# Reshaping a minibinder against a Vibrio N-acetyltransferase

The target was an N-acetyltransferase from Vibrio, or possibly one domain of it. Its site consisted mainly of β-strands, with open edges for backbone pairing and hydrophobic faces bordered by helices and loops.

Target sequence: MQDKRVKGVYSSYFQFNNERTLSTDVKSELFSSEFEGCSVFIDNTRKYDNQIIIHGVCTIGDLESHLGLYKHDFSPEISIEPQAITNELKAWLSSSEFVPAYEHEFLELRAVNYVAHEEVSEEVTVERWTHDNVDAFLTLLKTSGLECSDEIWDKKRSFYCTDTFRCYVAKINGEPCAWATSFV

Starting binder sequence: MPNLIQLGGFGKPPEVLFVDDDDLAEELFEEFFLRIFLNVRRDPRDDFRDLDFLRRYLRFRFRRR

Predicted complex (target, then binder):
């Protein structure tokens, strides 16, 4: 049940993320599919959003077949959940010239498990920004090194600070310094 | 209806998968984000690690050479 919910949320967000990305204005051509133990995401218009996620036991033959769907310049990242790691898979990764890149951590909060806490700060506030603030939100994103042309932003700003993509801003003494986005 | 939450302004933030209903999720999220921000401000290398009510999922990422 946990894995199914996590997979469902990630899949829905992955498509939205491909559409709302600020790294390109090329229209998304995302293809997604599943085979036993794996989720596959292919978009040959995006160099960074191609991924095969290995959730469980899968066959090397199926992996090789799906790897063949990617163009050379759009090779996927292969993401492996710890319980799916096998010696066979490690050997295949090595022989296929995949090297470790990084670990990606996902955190799950269930409302029933949340323990209310007394954290008080007179200097720090959090607020949800509306579309009226959307251009200021881009300015905040750029403080983390984001590069986005005005042309791309003109096409993408409608995705941000909306009912379905909620953008929250943390402020210290009224100055924006951090953000969180929620895809609903 | 599950939410997926991303955080920024903390260096290399983890993705947060948040499973709640819409009304509770919004109110809970503002309090949660405030709490996370205060923890990171205290110790930038310790994002959400002291929050026992979170479950952690890990993926190992591999890229072609």
């Amino acid at each position: 049940m946990q894995d199914k919910r996590v997979k469902g949320v990630y899949s829905s967000y992955f498509q939205f993320n491909n559409e709302r990305t600020l790294s390109t204005d090329v229209k998304s051509e995302l293809f997604s599919s599943e085979f036993e133990g794996c989720s596959v995401f292919i978009d040959n218009t995006r160099k960074y959003d191609n991924q095969i996620i290995i959730h469980g036991v899968c066959t090397i033959g199926d992996l090789e077949s799906h790897l063949g769907l990617y163009k050379h310049d759009f090779s996927p990242e292969i993401s492996i959940e710890p319980q799916a790691i096998t010696n066979e898979l490690k050997a295949w990764l090595s022989s296929s010239e995949f090297v470790p890149a990084y670990e990606h951590e996902f955190l799950e909060l269930r409302a029933v498990n949340y323990v209310a806490h007394e954290e008080v700060s007179e200097e720090v506030t959090v607020e949800r920004w509306t579309h009226d603030n959307v251009d200021a939100f881009l300015t905040l994103l750029k403080t983390s090194g984001l590069e986005c042309s005005d042309e791309i932003w003109d096409k993408k700003r409608s995705f941000y600070c909306t009912d379905t993509f909620r953008c929250y801003v943390a402020k210290i003494n009224g100055e924006p310094c951090a953000w969180a986005t929620s895809f609903v | 209806m599950p939410n997926l939450i991303q955080l920024g302004g903390f260096g290399k933030p983890p993705e947060v998968l948040f499973v709640d209903d819409d009304d509770l999720a919004e109110e809970l999220f503002e309090e949660f984000f405030l709490r996370i921000f205060l923890n990171v401000r205290r110790d930038p290398r310790d994002d959400f690690r002291d929050l026992d009510f979170l479950r952690r999922y890990l993926r190992f990422r591999f890229r072609r050479r």

The 65-residue binder laid three strands alongside the target's and rested a helix against its sheet. All structures and binding effects described here were computed, not measured. Each variant was made from the best design so far, the baseline, and its mutations were kept only if it improved on that design.

## 1. N3I, E15Y, L58N

These mutations had no predicted consequence for complex formation. Binder Asn58 traded packing against target Glu105 for a hydrogen bond to Glu103. Binder Tyr15 touched target Leu107 but lost the backbone bond to it, while position 3 stayed against target Val184.

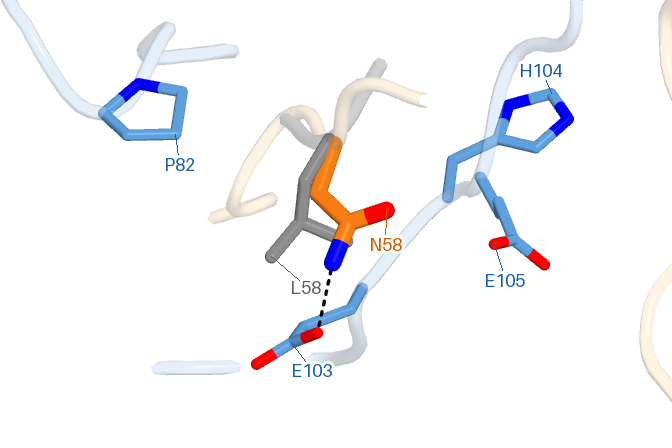
L58N near target Glu103 and Glu105, with the old side chain gray, the new one orange and target residues blue. Here and below, any dashes link polar atoms that lie close in one sampled model; the description keeps to bonds found in a majority of the models.

## 2. E26A, L38I, R61P

Following these mutations, modelled binding was essentially unaltered. Binder Ala26 gave up salt bridges to target Arg128 and Arg166, and binder Ile38 kept only target Val124. Proline at 61 lost the bridge to target Glu77 but still lay against Tyr102 and His104, suggesting that these charge pairs were dispensable.

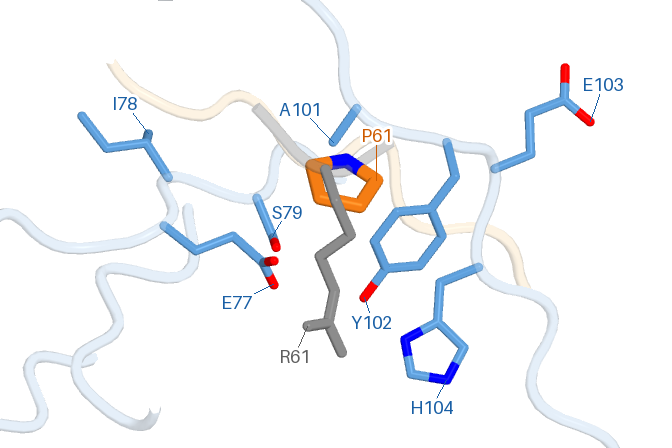
R61P beside target Glu77, Ala101, Tyr102 and His104.

## 3. L17V, F18V

Relative to the baseline, this pair raised predicted affinity and was carried forward. Binder Val17 lost contact with target Phe106 but retained backbone bonds to Leu107 and Leu109, and binder Val18 still touched target Leu109. Valine's preference for β-strands may have helped, though the contacts offered no clear explanation.

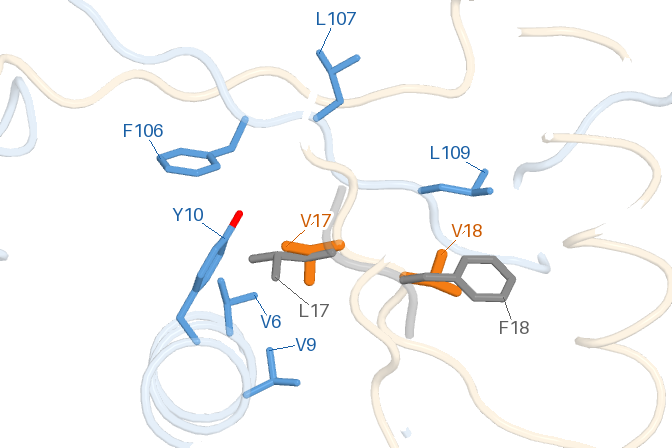
L17V and F18V near target Phe106, Leu107 and Leu109.

## 4. V16F, E31A, L58F

This variant showed no change in computed affinity. The new rings at 16 and 58 met target Leu107 and Glu105, respectively, as the smaller residues had. Binder Ala31 gave up a hydrogen bond to target Tyr114 without evident net cost.

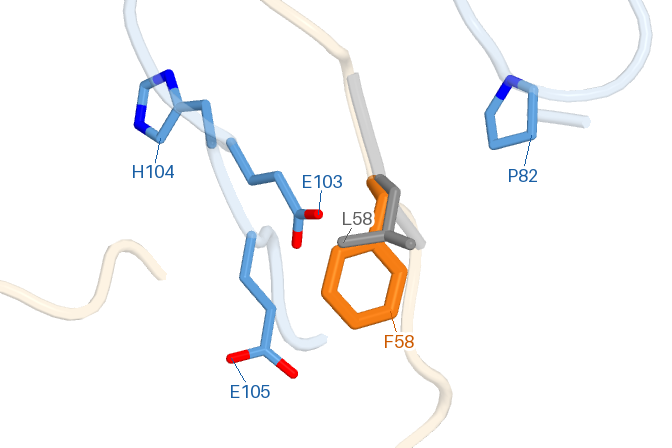
L58F near target Pro82 and Glu105.

## 5. L7R, R61K, F62S

The expected effect on affinity was severely detrimental. The binder could not be placed reliably, so its new contacts were unknown. Previously, binder Leu7 had touched target Ala180, binder Arg61 had paired with target Glu77, and binder Phe62 had nestled among target Ile80, Leu93, Phe98, Val99 and Pro100. Serine could hardly fill that hydrophobic pocket, a plausible but unisolated cause.

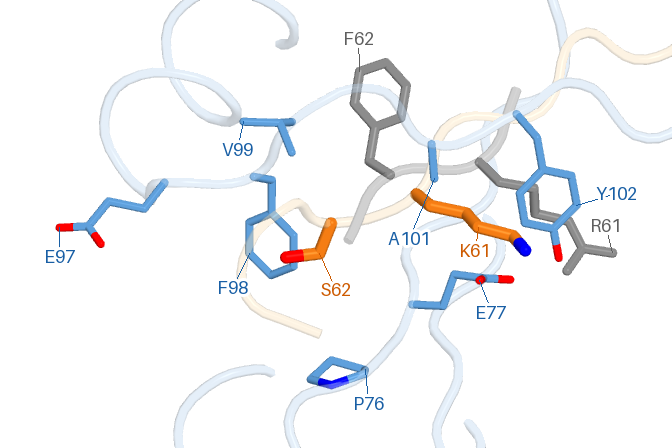
R61K and F62S laid onto the earlier pose, near target Glu77, Phe98 and Val99.

## 6. G8Q, L28P, R63Y

These mutations made no appreciable difference to predicted complex formation. Binder Gln8 added packing against target Trp179, while proline at 28 largely withdrew from target Tyr114. Binder Tyr63 preserved the arginine's packing and backbone bond without its salt bridge to target Glu77.

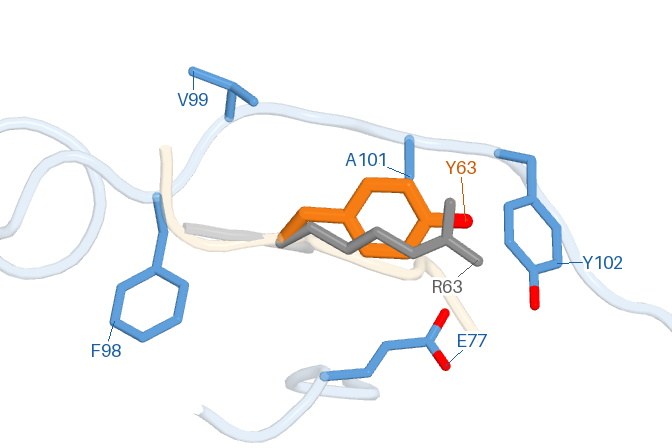
R63Y beside target Glu77, Ala101 and Tyr102.

## 7. L7V, F62R

Following this pair, predicted binding was sharply reduced. Binder Val7 still touched target Ala180, but arginine at 62 kept only target Phe98 from the pocket and lost the backbone bond to Ile78. The pose shifted, probably because a charged side chain could not settle where the ring had been.

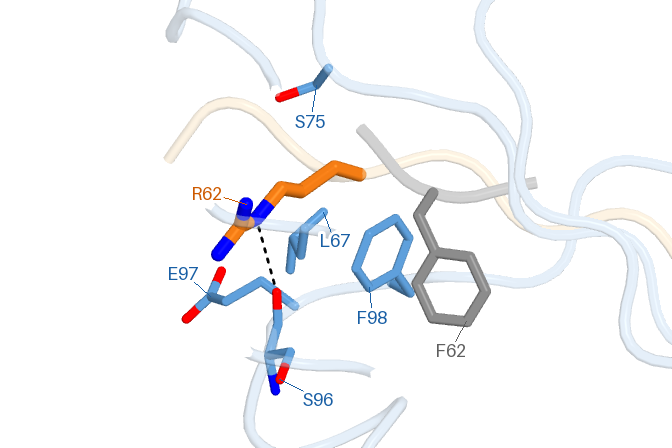
F62R near target Ser96 and Phe98, with the old binder laid onto the new pose.

## 8. E15Q, V17I

These mutations kept modelled affinity at baseline. Binder Gln15 lost steady contact with the target, and binder Ile17 exchanged its backbone bonds for packing against target Leu107. New contacts elsewhere, including binder Val16 against target Phe106, may have compensated.

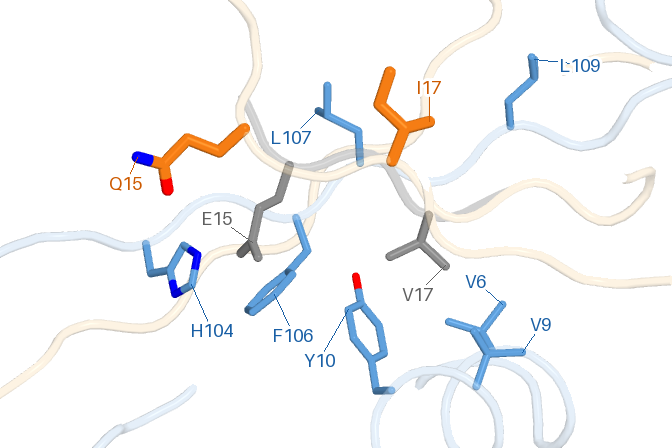
V17I and E15Q near target His104, Phe106 and Leu107.

## 9. E31K, L34E, R59I

This variant showed a loss in computed affinity. Binder Lys31 lost the hydrogen bond to target Tyr114, and binder Ile59 the salt bridge to target Glu81. At 34, a carboxylate replaced a leucine that had lain against target Val124 and Val126. Charge on that greasy surface was a likely cost, although the mutations were not separated.

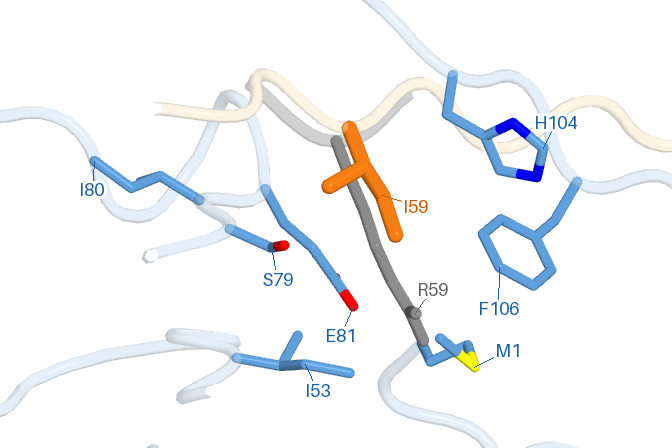
R59I among target Ile53, Ser79, Glu81 and Phe106.

## 10. F32K, R41E

The predicted effect on affinity was detrimental. Binder Phe32 had packed against target Leu109, and binder Arg41 had paired with target Glu123; neither replacement held a steady contact. Lost hydrophobic packing, repulsion between glutamates, or both could have been responsible.

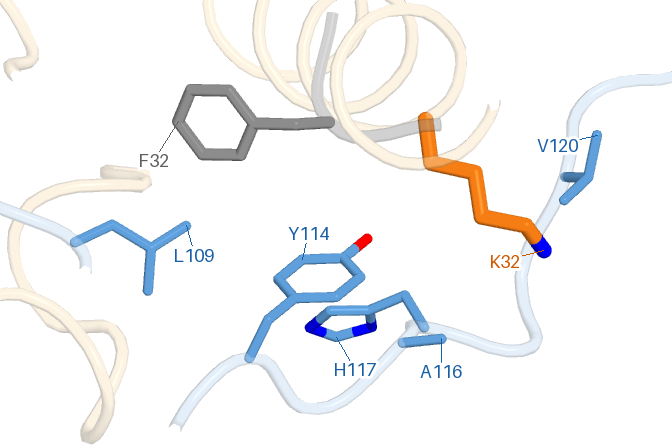
F32K near target Leu109 and Tyr114.

## 11. V16F, L28Y

For modelled complex formation, this pair made no real difference. Binder Phe16 again touched target Leu107, while binder Tyr28 kept target Tyr114 but lost Ala111. Neither larger side chain found a new partner.

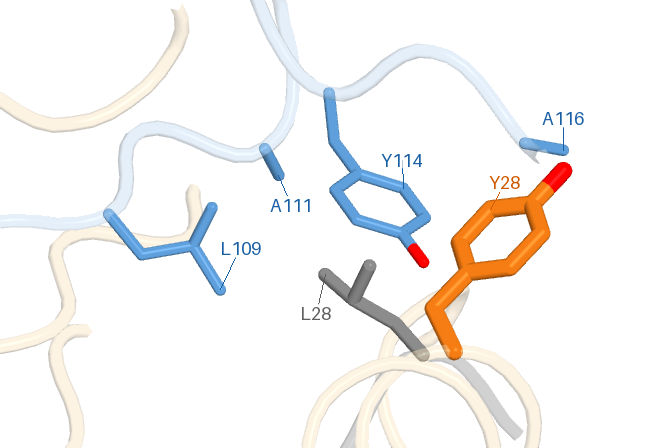
L28Y beside target Ala111 and Tyr114.

## 12. L4N, R59N

Following these mutations, predicted binding was about the same. Binder Asn4 lost target Tyr10 but kept Tyr13, and binder Asn59 replaced the salt bridge to target Glu81 with a hydrogen bond to Ser79. Both retained their backbone pairing, which perhaps mattered more.

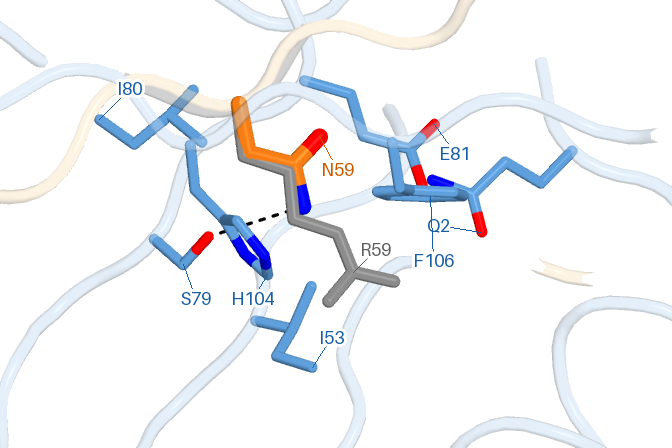
R59N near target Ser79, Glu81 and His104.

## 13. N3Y, P14F, V17L

Expected affinity stayed at baseline with these mutations. Binder Tyr3 met target Val184, and binder Phe14 kept the proline's contact with target Leu107. Leucine restored at 17 reached target Val6, Val9 and Phe106, so additional contacts did not guarantee improvement.

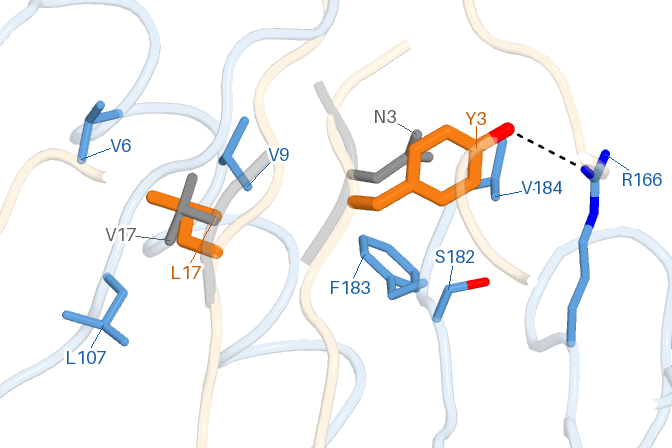
V17L and N3Y with target Val6, Val9 and Val184.

## 14. E15R, F37Y, F62K

This variant lost predicted affinity. Binder Arg15 only grazed the target, and binder Tyr37 bonded to target Glu123 while leaving Ala170, Cys177 and Ala178. Lysine at 62 abandoned most of the hydrophobic pocket and the pose shifted, echoing the arginine variant.

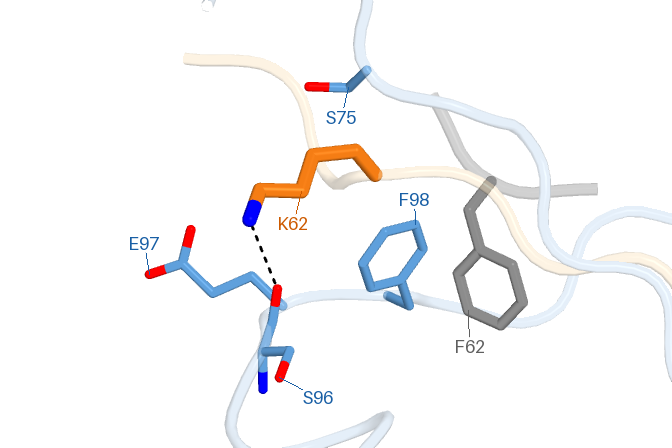
F62K near target Ser75, Glu97 and Phe98, with the old binder laid onto the new pose.

## 15. Q6E, G8H, R59Q

The computed effect on affinity was strongly beneficial, and all three mutations entered the baseline. Binder Glu6 kept hydrogen bonds to target Tyr13 and Thr181, though not Arg20. Binder His8 added packing against target Trp179, while binder Gln59 stayed on target Ser79 and Phe106 without the bridge to Glu81.

A carboxylate may accept the tyrosine's hydrogen bond more strongly, and histidine offers a ring where glycine offered nothing. However, glutamine at 8 had also reached that tryptophan in a neutral variant, so the contacts did not fully explain the gain.

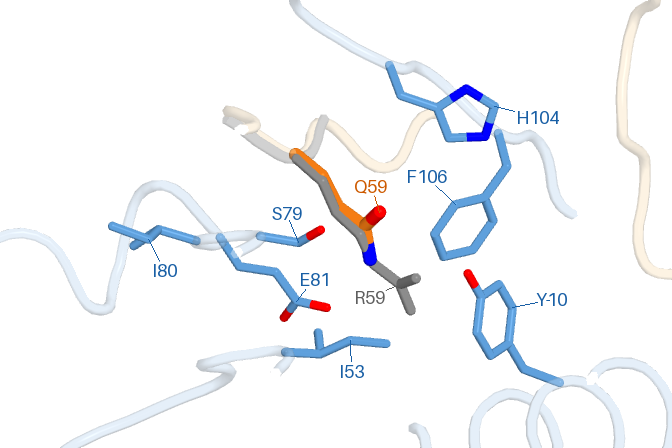
R59Q among target Ser79, Glu81, His104 and Phe106.

## 16. E6S, D21E

The predicted consequence for complex formation was a large loss. Binder Ser6 lost both target Tyr13 and the backbone bond to Thr181, while binder Glu21 left target Ala111. Serine was perhaps too short to hold the first strand in place, though the loop mutation may have contributed.

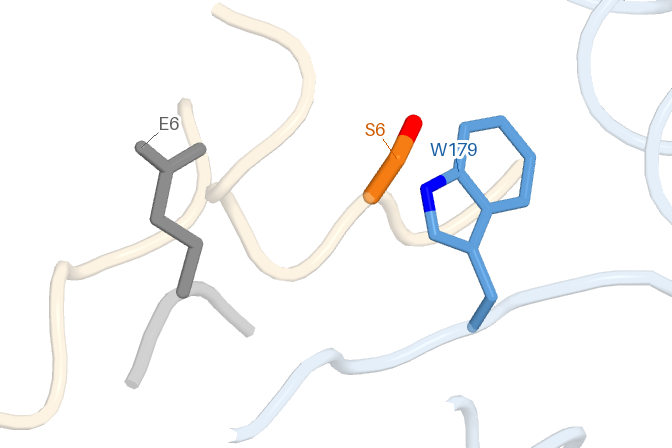
E6S near target Trp179, with the old binder laid onto the new pose.

## 17. L28V, R64M, R65Y

Following these mutations, modelled binding was reduced. Binder Val28 touched target Tyr114 instead of Leu109. Binder Met64 lost the hydrogen bond to target Ser96, and binder Tyr65 the backbone pairing with target Glu97. Since position 28 had tolerated other changes, a loosened tail seemed the likelier cause.

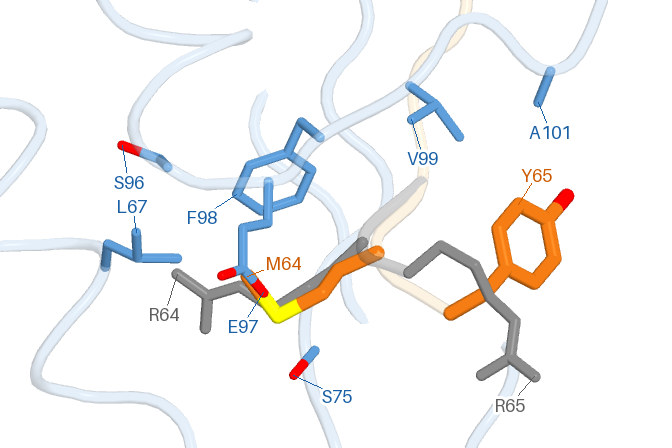
R64M and R65Y near target Ser96, Glu97, Phe98 and Val99.

## 18. L4Y, E6Y, L28F

Against the baseline, these mutations lowered predicted affinity. Binder Tyr4 added target Tyr10 and Phe106, and binder Phe28 added target Tyr114. Tyrosine at 6 kept its backbone bond but lost target Tyr13, again suggesting that this interaction mattered.

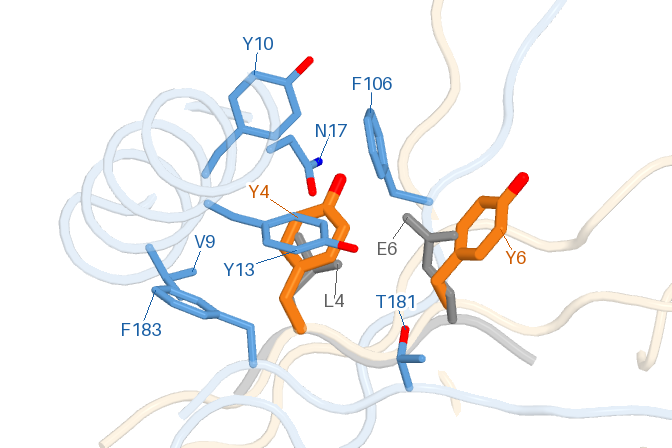
L4Y and E6Y near target Tyr10, Tyr13 and Thr181.

## What the predictions favor

The best design was variant 15, carrying Q6E, G8H, L17V, F18V and R59Q. It had a confidently modelled interface and was predicted to bind far better than the start.

Final binder sequence: MPNLIELHGFGKPPEVVVVDDDDLAEELFEEFFLRIFLNVRRDPRDDFRDLDFLRRYLQFRFRRR

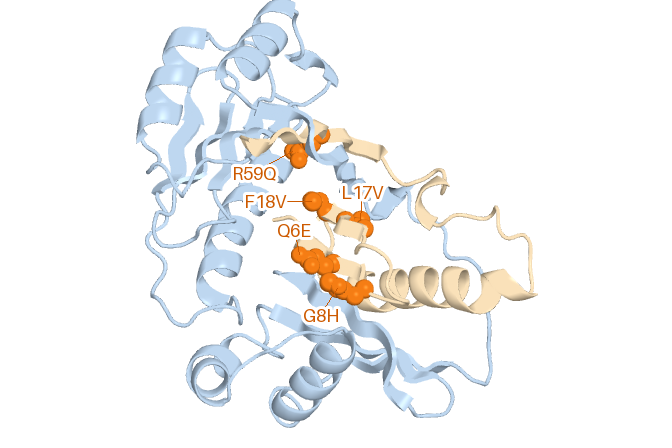
The final complex, with the target pale blue, the binder pale orange and side chains that differ from the start as orange spheres.

The predictions favor a binder that pairs backbone to backbone with the target's strands and keeps phenylalanine at 62, in the pocket around target Ile80, Leu93 and Phe98. They favor glutamate at 6 against target Tyr13, histidine at 8 against target Trp179 and glutamine at 59 as a set, along with valines at 17 and 18 as a pair.

The binder's helix appears to need a hydrophobic face: its Phe29, Phe33, Leu34 and Phe37 finally covered the surface around target Val124, Val126 and Ala170. Arginines seem worth keeping at 41, opposite target Glu123, and at 64 and 65, beside target Ser96 and Glu97.

The changes to avoid, all inferred from combined mutations, are polar or charged residues at 62, serine or tyrosine at 6, and new charges at 32 or 34. Extra bulk at 16, 28 or 58 brought no predicted benefit.